Student: The target is the DUF5655 domain-containing protein from Bacteria candidate phyla.

Target sequence: MWTCDKCKRIFKRAKQPHSCRSVPIEDHFKNKKKAKKIFDYLAGRIEKKAGKVKIISLPCCIHLFGIYDFLAALPKRESLEVRIAANRIIDSSRLVQSVPLSGKNYKNCFEITSEKEIDDEFIGWLRESYFLKPGN

Starting binder: GKLYEEAYKLLLENKKEDYYDGKLSVEFIVKDPETGLLLLIIVSEYKGEAYPELYFGDLDDYTEEEMELINIYFKAAVQIYKEL

Co-folded model of the target and the binder:
């Protein structure tokens, strides 16, 4: 395990390629009050139902880390796009897109328009992702 | 080098342009033909500079050779971003 001294991200190997550029998280939420409420609720539910998270705000997106990077959030004007890592395609009509990452892992993309959409089903997927082990 | 030019061509053929808050964001989904390494790379802009990321890349264990290859893909992806 290696922690980058600049951005505090955790990787399996030293010097893993990444951008060490964080951005102020408020830049992602400018004029996006609804997305901010959804994001705060999401982060709170993960901490209650799965475990502590570290939030890293990157130019592309906001990332949540448990032990590993498992979730990306992209605020939009009226919604929050949530992308979660899993070792499967999450089979649901709620899925917007699933894209292979590497090995057996997939980026599963969802669009969340209200706090109530972060329901028990969605929390189950969040927990699955949070506890995902590398190399599965 | 030849490796960079091969990465550039593969990335260019597989770019997906999108916009986030009116700024260009480019996603690449590629498989390196020599190693079979599957890469999901996103390049985004902040204050005029382009920043590459390997989506959820810490979920995988990369060799030193694979990390060197990823750096080559990053350079090519950033160059493609700058050309758009």
């Amino acid at each position: 395990m290696w922690t980058c001294d600049k951005c505090k991200r955790i990787f399996k190997r030293a010097k893993q390629p990444h951008s060490c550029r964080s951005v102020p998280i408020e830049d992602h939420f400018k004029n996006k009050k609804k997305a901010k409420k959804i994001f705060d609720y999401l982060a709170g539910r993960i901490e209650k139902k799965a475990g502590k998270v570290k939030i890293i705000s990157l130019p592309c997106c906001i990332h949540l880390f448990g032990i590993y990077d498992f979730l990306a959030a992209l605020p939009k004007r009226e919604s929050l796009e949530v992308r979660i890592a899993a070792n499967r395609i999450i089979d649901s009509s709620r899925l917007v897109q699933s894209v292979p990452l590497s090995g057996k892992n997939y980026k599963n993309c969802f669009e969340i328009t209200s706090e109530k959409e972060i329901d028990d089903e969605f929390i189950g997927w969040l927990r699955e992702s949070y506890f995902l082990k590398p190399g599965n | 080098g030849k490796l960079y030019e091969e990465a550039y061509k593969l990335l260019l053929e597989n770019k997906k342009e999108d916009y986030y808050d009116g700024k260009l964001s480019v996603e690449f989904i590629v498989k390196d033909p020599e190693t079979g390494l599957l890469l999901l790379i996103i390049v985004s802009e902040y204050k005029g500079e382009a920043y590459p990321e390997l989506y959820f890349g810490d979920l995988d264990d990369y060799t030193e050779e694979e990390m060197e290859l990823i750096n080559i893909y990053f350079k090519a992806a950033v160059q493609i971003y700058k050309e758009l």

Tutor: All structures and binding effects here are computed predictions, not measurements.

Student: The first trial is F56D. The binder's loop residue F56 touches target H63, D69, F70, L71, A85, L101 and K107. What happens?

Tutor: Predicted binding is reduced. Aspartate forms a salt bridge with target K107 but otherwise touches only L101, probably too little to replace the ring's packing. The starting binder remains the template, our best design so far.

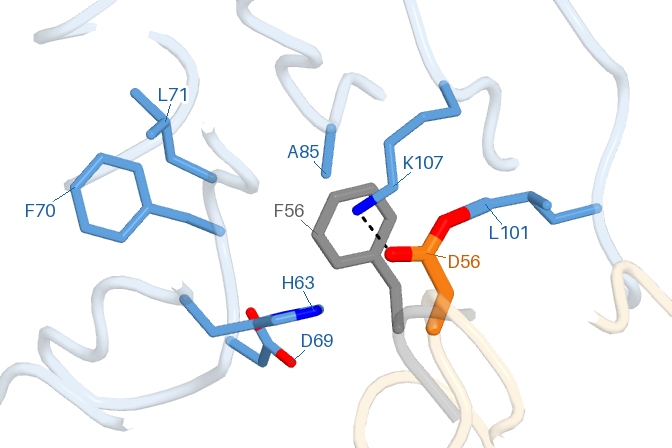
F56D near target H63, F70, L71 and K107, with the old side chain gray, the new one orange and target residues blue. Dashes in these pictures mark polar contacts in a single prediction; the discussion ignores those that don't recur across predictions.

Student: What about Y20W in the binder's first strand? Tyrosine hydrogen-bonds to target H28 and rests against L74 and P75.

Tutor: Predicted binding is unchanged. Tryptophan lies against target K76 instead, perhaps an even trade, so the template stays.

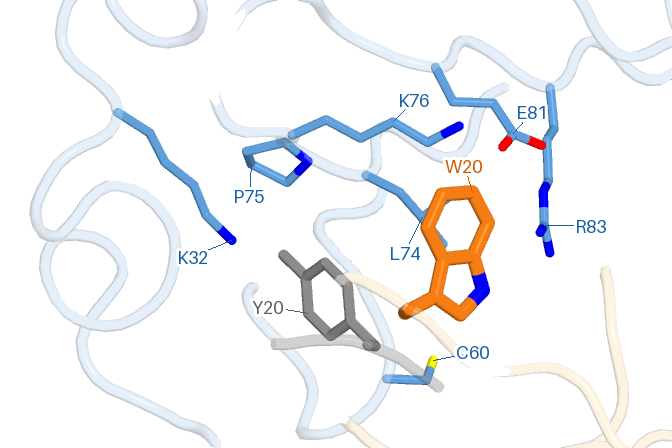
Y20W near target L74, P75 and K76.

Student: And L40D in the third strand, where leucine contacts target V99, L101 and K107?

Tutor: This replacement is predicted to improve binding greatly. Aspartate loses target V99, keeps L101 and forms a salt bridge with K107. Pairing with that positive charge likely outweighs the lost hydrophobic contact. L40D enters the template.

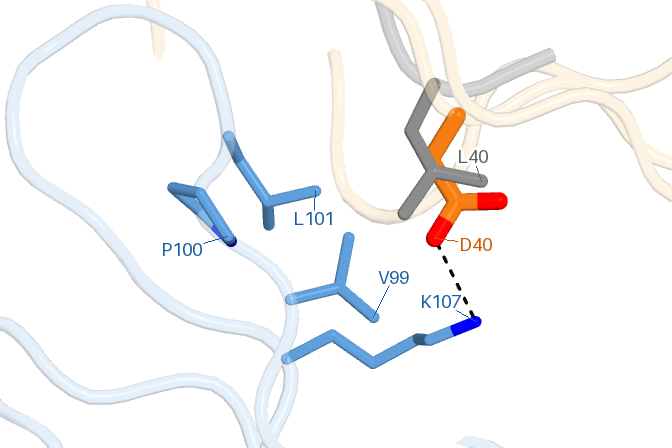
L40D near target V99, L101 and K107.

Student: How does Y20E fare? In this template, tyrosine hydrogen-bonds to target H28 and K32 and touches L74.

Tutor: The predicted effect is positive. Glutamate contacts target K76 and hydrogen-bonds to the R77 backbone, while binder D21 gains a salt bridge with target R77. An acid seems to suit this basic patch. The template now carries L40D+Y20E.

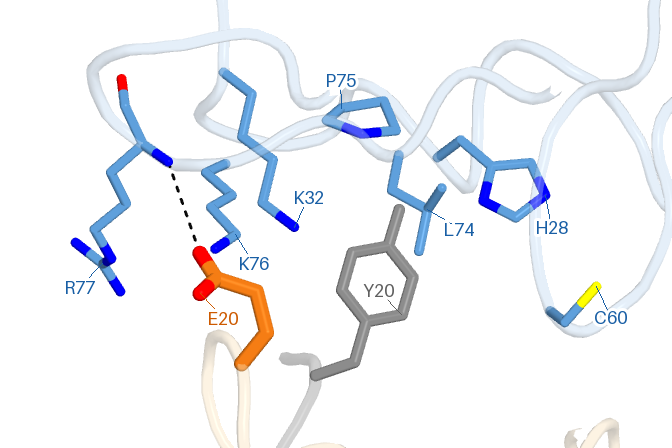
Y20E near target H28, K32, K76 and R77.

Student: Y55M replaces a loop tyrosine that touches target C61, H63 and K107 and hydrogen-bonds to R83. What follows?

Tutor: The computed effect is neutral, so tyrosine stays. Methionine only grazes those residues, and the contacts don't explain why that costs so little.

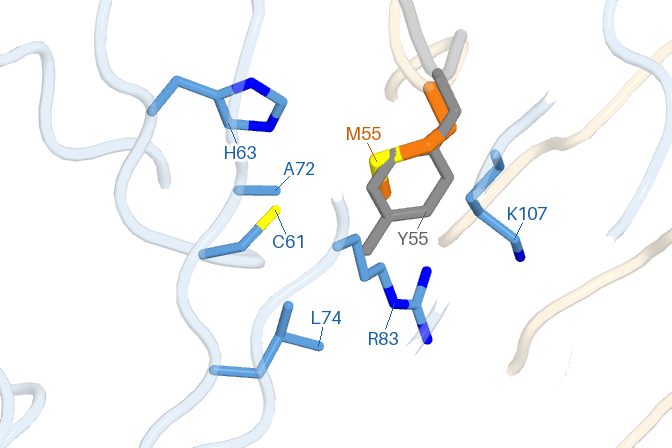
Y55M near target C61, H63, R83 and K107.

Student: What of K23E in the second strand, where lysine has no stable contact with the target?

Tutor: Predicted binding is unchanged. Glutamate finds no lasting partner either, which may be why reversing the charge matters little. The template keeps lysine.

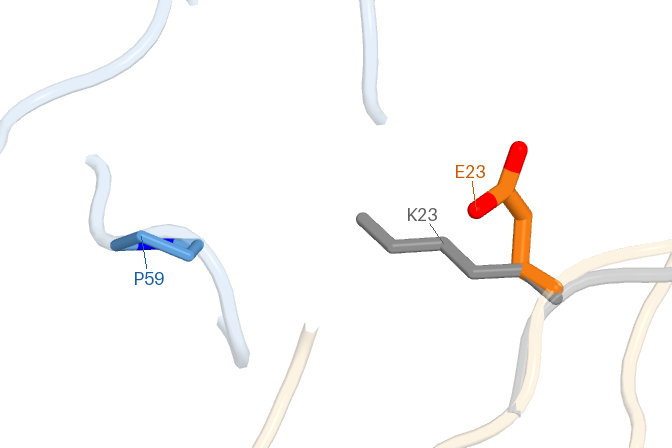
K23E with target P59.

Student: Y46F removes a hydroxyl from the third strand, where the ring lies against target R21, V23, P24 and P59. Does it matter?

Tutor: The predicted effect is neutral, and the template stands. Phenylalanine keeps the same partners, suggesting that the ring does the work.

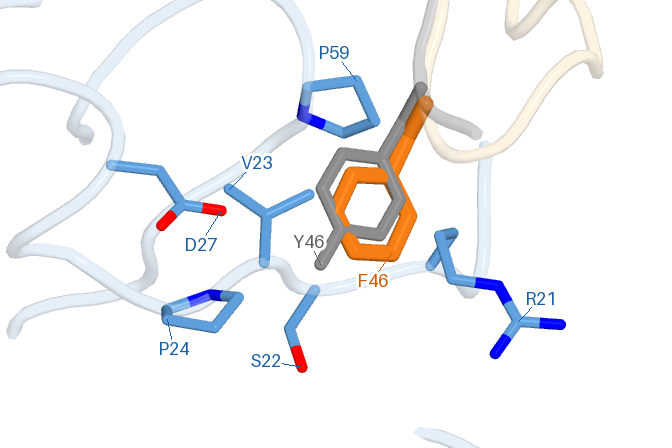
Y46F near target R21, V23, P24 and P59.

Student: And N71F in the second helix, where asparagine touches target P17?

Tutor: No change in binding is predicted, so asparagine stays. The ring also meets target P17, while binder Y51 and P52 lose contacts with target S19, possibly offsetting any gain.

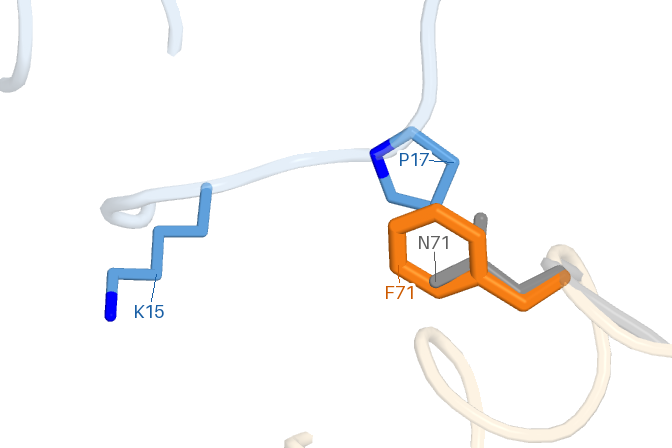
N71F near target K15 and P17.

Student: What does F56L do? Phenylalanine now sits among target D69, F70, L71, R83, I84, A85, L101 and K107.

Tutor: It is computed to be unfavorable. Leucine is hydrophobic but misses target F70, R83 and I84. Together with the aspartate result, this suggests the pocket needs a broad aromatic side chain. The template keeps F56.

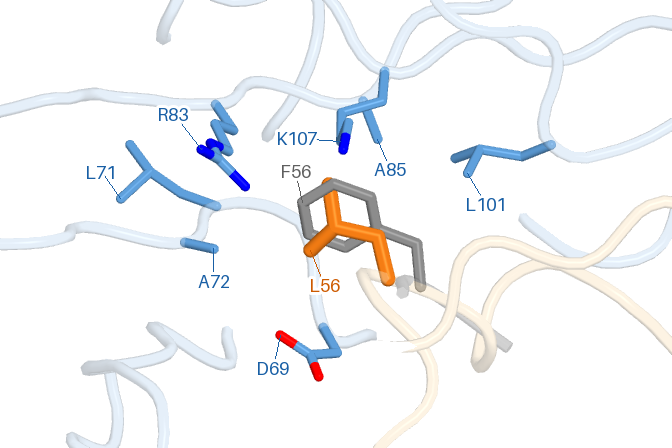
F56L near target L71, R83, A85 and L101.

Student: E20D shortens the binder acid that touches target K76 and the R77 backbone. How does it compare?

Tutor: Predicted binding is unchanged, and glutamate stays. Aspartate instead pairs with target K32, and binder D18 with target K76. This basic region apparently accommodates either acid.

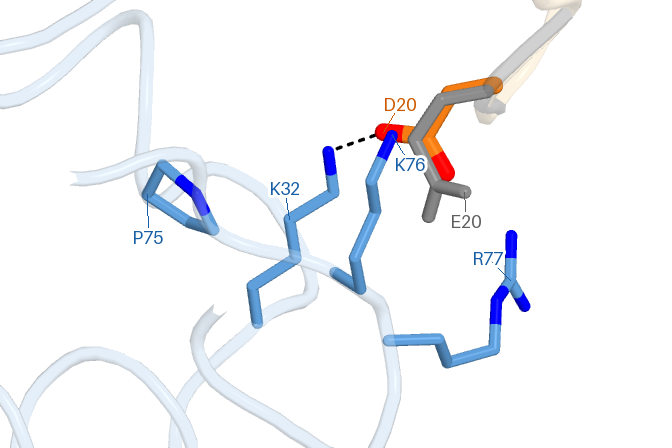
E20D near target K32, K76 and R77.

Student: What about D61W? This loop aspartate touches target K12 and forms a salt bridge with R13.

Tutor: The replacement is computed to be neutral and isn't kept. Tryptophan lies against both residues, while binder E64 picks up a salt bridge to target R13, perhaps compensating.

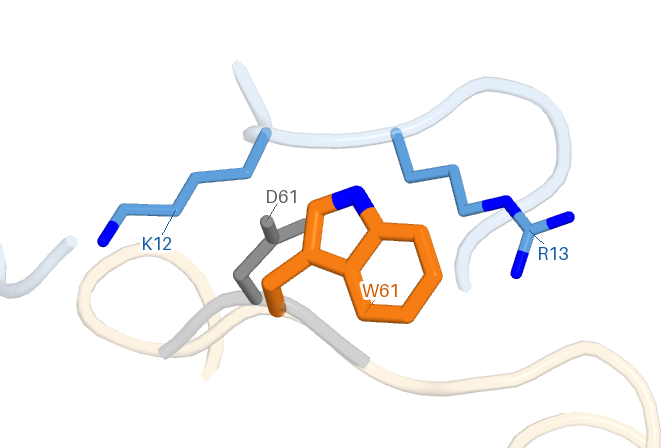
D61W near target K12 and R13.

Student: And E27H in the second strand, where glutamate forms salt bridges with target R83 and K107?

Tutor: It is predicted to impair binding. Histidine, mostly uncharged, loses both bridges and only brushes target K107. Binder E20 also loses its contacts. Negative charge probably matters here, and the template retains E27.

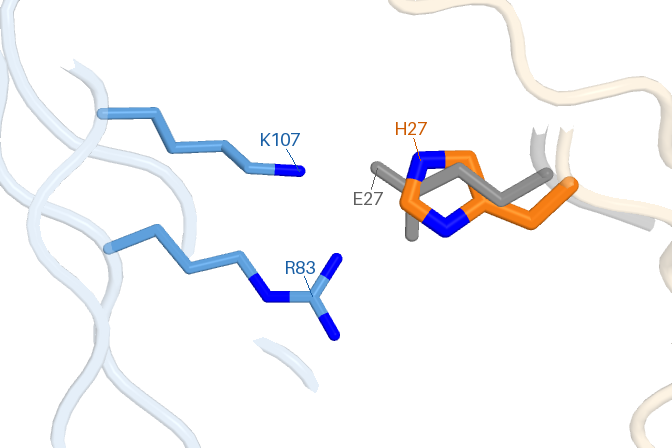
E27H near target R83 and K107.

Student: S44Q lengthens a third-strand residue that rests on target P59 and C60. What is the result?

Tutor: Predicted binding stays about the same, so serine remains. Glutamine touches the same pair, and its extra length seems to add little.

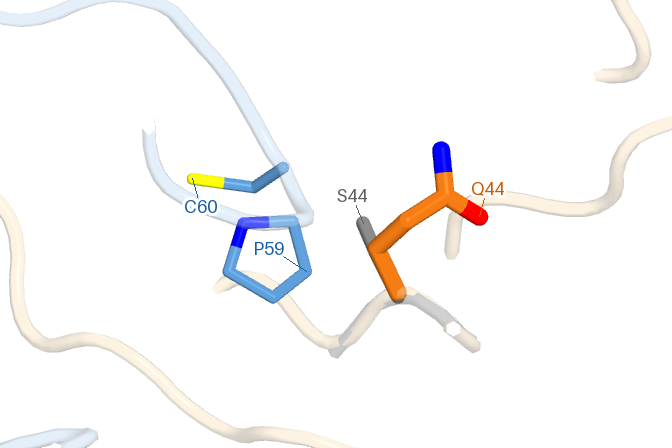
S44Q near target P59 and C60.

Student: How about D40R, replacing the binder aspartate paired with target K107?

Tutor: The predicted effect is strongly negative. Arginine touches target V99 and L101 but puts a positive charge beside K107, and binder E20 and E27 lose contacts too. Aspartate ranks above both leucine and arginine, which points to charge as the deciding factor. D40 stays in the template.

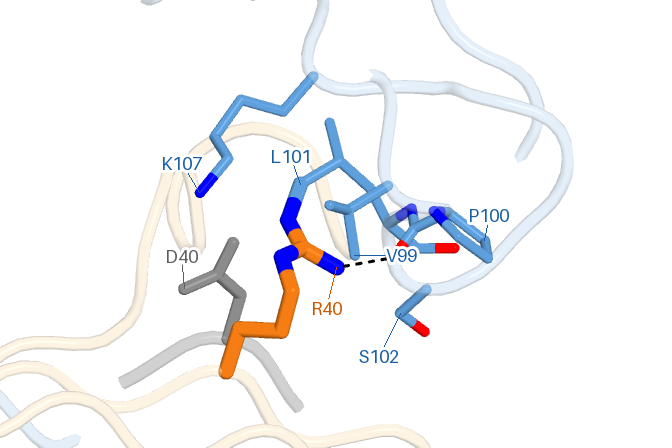
D40R near target V99, L101 and K107.

Student: D61L returns to the loop aspartate that contacts target K12 and pairs with R13. What does leucine do?

Tutor: Predicted binding is unchanged, as is the template. Like tryptophan, leucine touches both residues without the salt bridge, so that bridge appears dispensable.

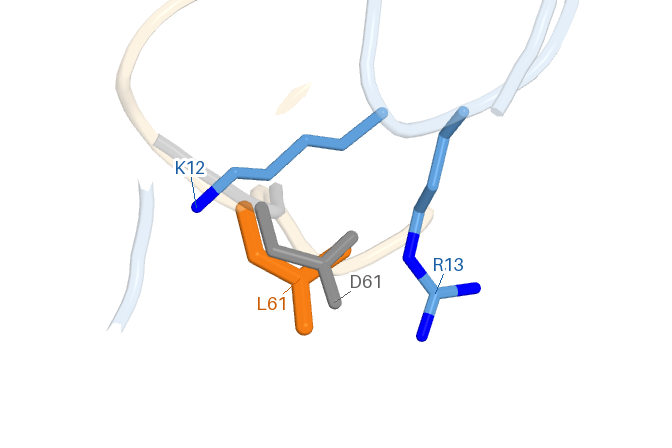
D61L near target K12 and R13.

Student: And I70E in the second helix, where isoleucine leans on target P17?

Tutor: The computed effect is neutral, and isoleucine stays. Glutamate still reaches target P17, although binder G57 loses its backbone hydrogen bond to target Q16. This position may not need a hydrophobic residue.

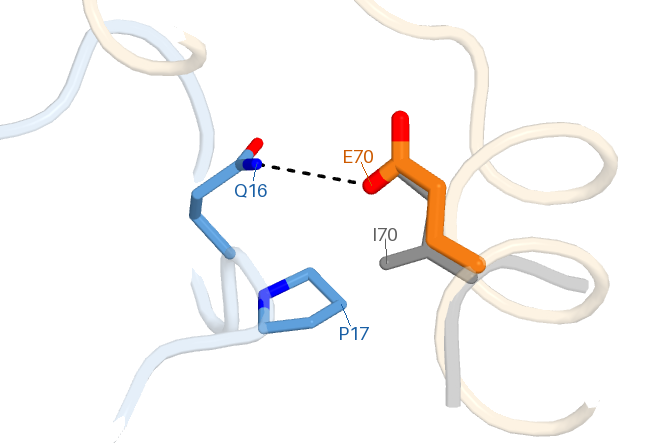
I70E near target Q16 and P17.

Student: What happens with L59H? This loop leucine contacts target Y68 and L132.

Tutor: Predicted binding is unchanged, so leucine remains. Histidine keeps both partners, adds target N105 and P134, and makes hydrogen bonds with K12 and the D69 backbone. The cost of stripping water from a polar ring may cancel those gains.

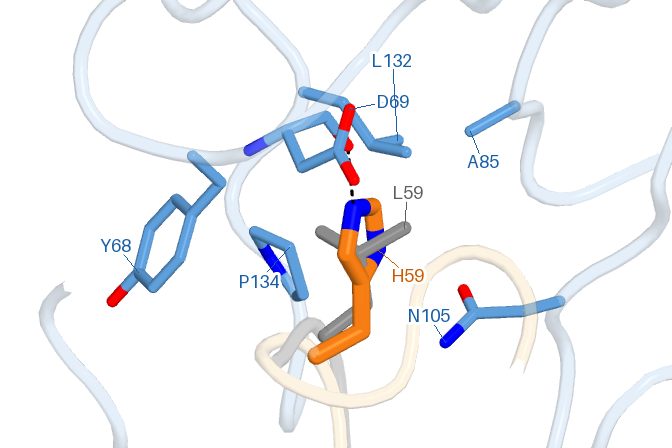
L59H near target Y68, D69, N105, L132 and P134.

Student: Which design ranks highest overall?

Tutor: The one carrying L40D+Y20E, whose predicted binding is greatly improved over the start.

Its sequence: GKLYEEAYKLLLENKKEDYEDGKLSVEFIVKDPETGLLLDIIVSEYKGEAYPELYFGDLDDYTEEEMELINIYFKAAVQIYKEL

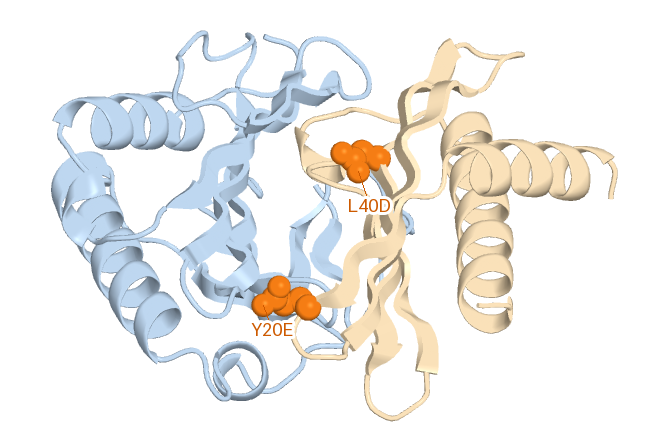
The final complex, with the target pale blue, the binder pale orange and the side chains from L40D+Y20E as orange spheres.

Student: So what does this target want from a binder?

Tutor: The predictions favor an aromatic anchor with acidic side chains nearby. Binder F56 fills the pocket around target F70, L71, A85 and L101. Binder D40 pairs with target K107, and binder E27 with target R83 and K107. At binder position 20, either acid suits the basic patch around target K32, K76 and R77.

Binder positions 23, 44, 46, 55, 59, 61, 70 and 71 tolerate the replacements tried, without predicted gain, so extra bulk or extra contacts alone are not enough. The predictions argue against replacing the ring at binder position 56 with a smaller side chain, removing the acid at 27 and, above all, placing a positive charge at 40.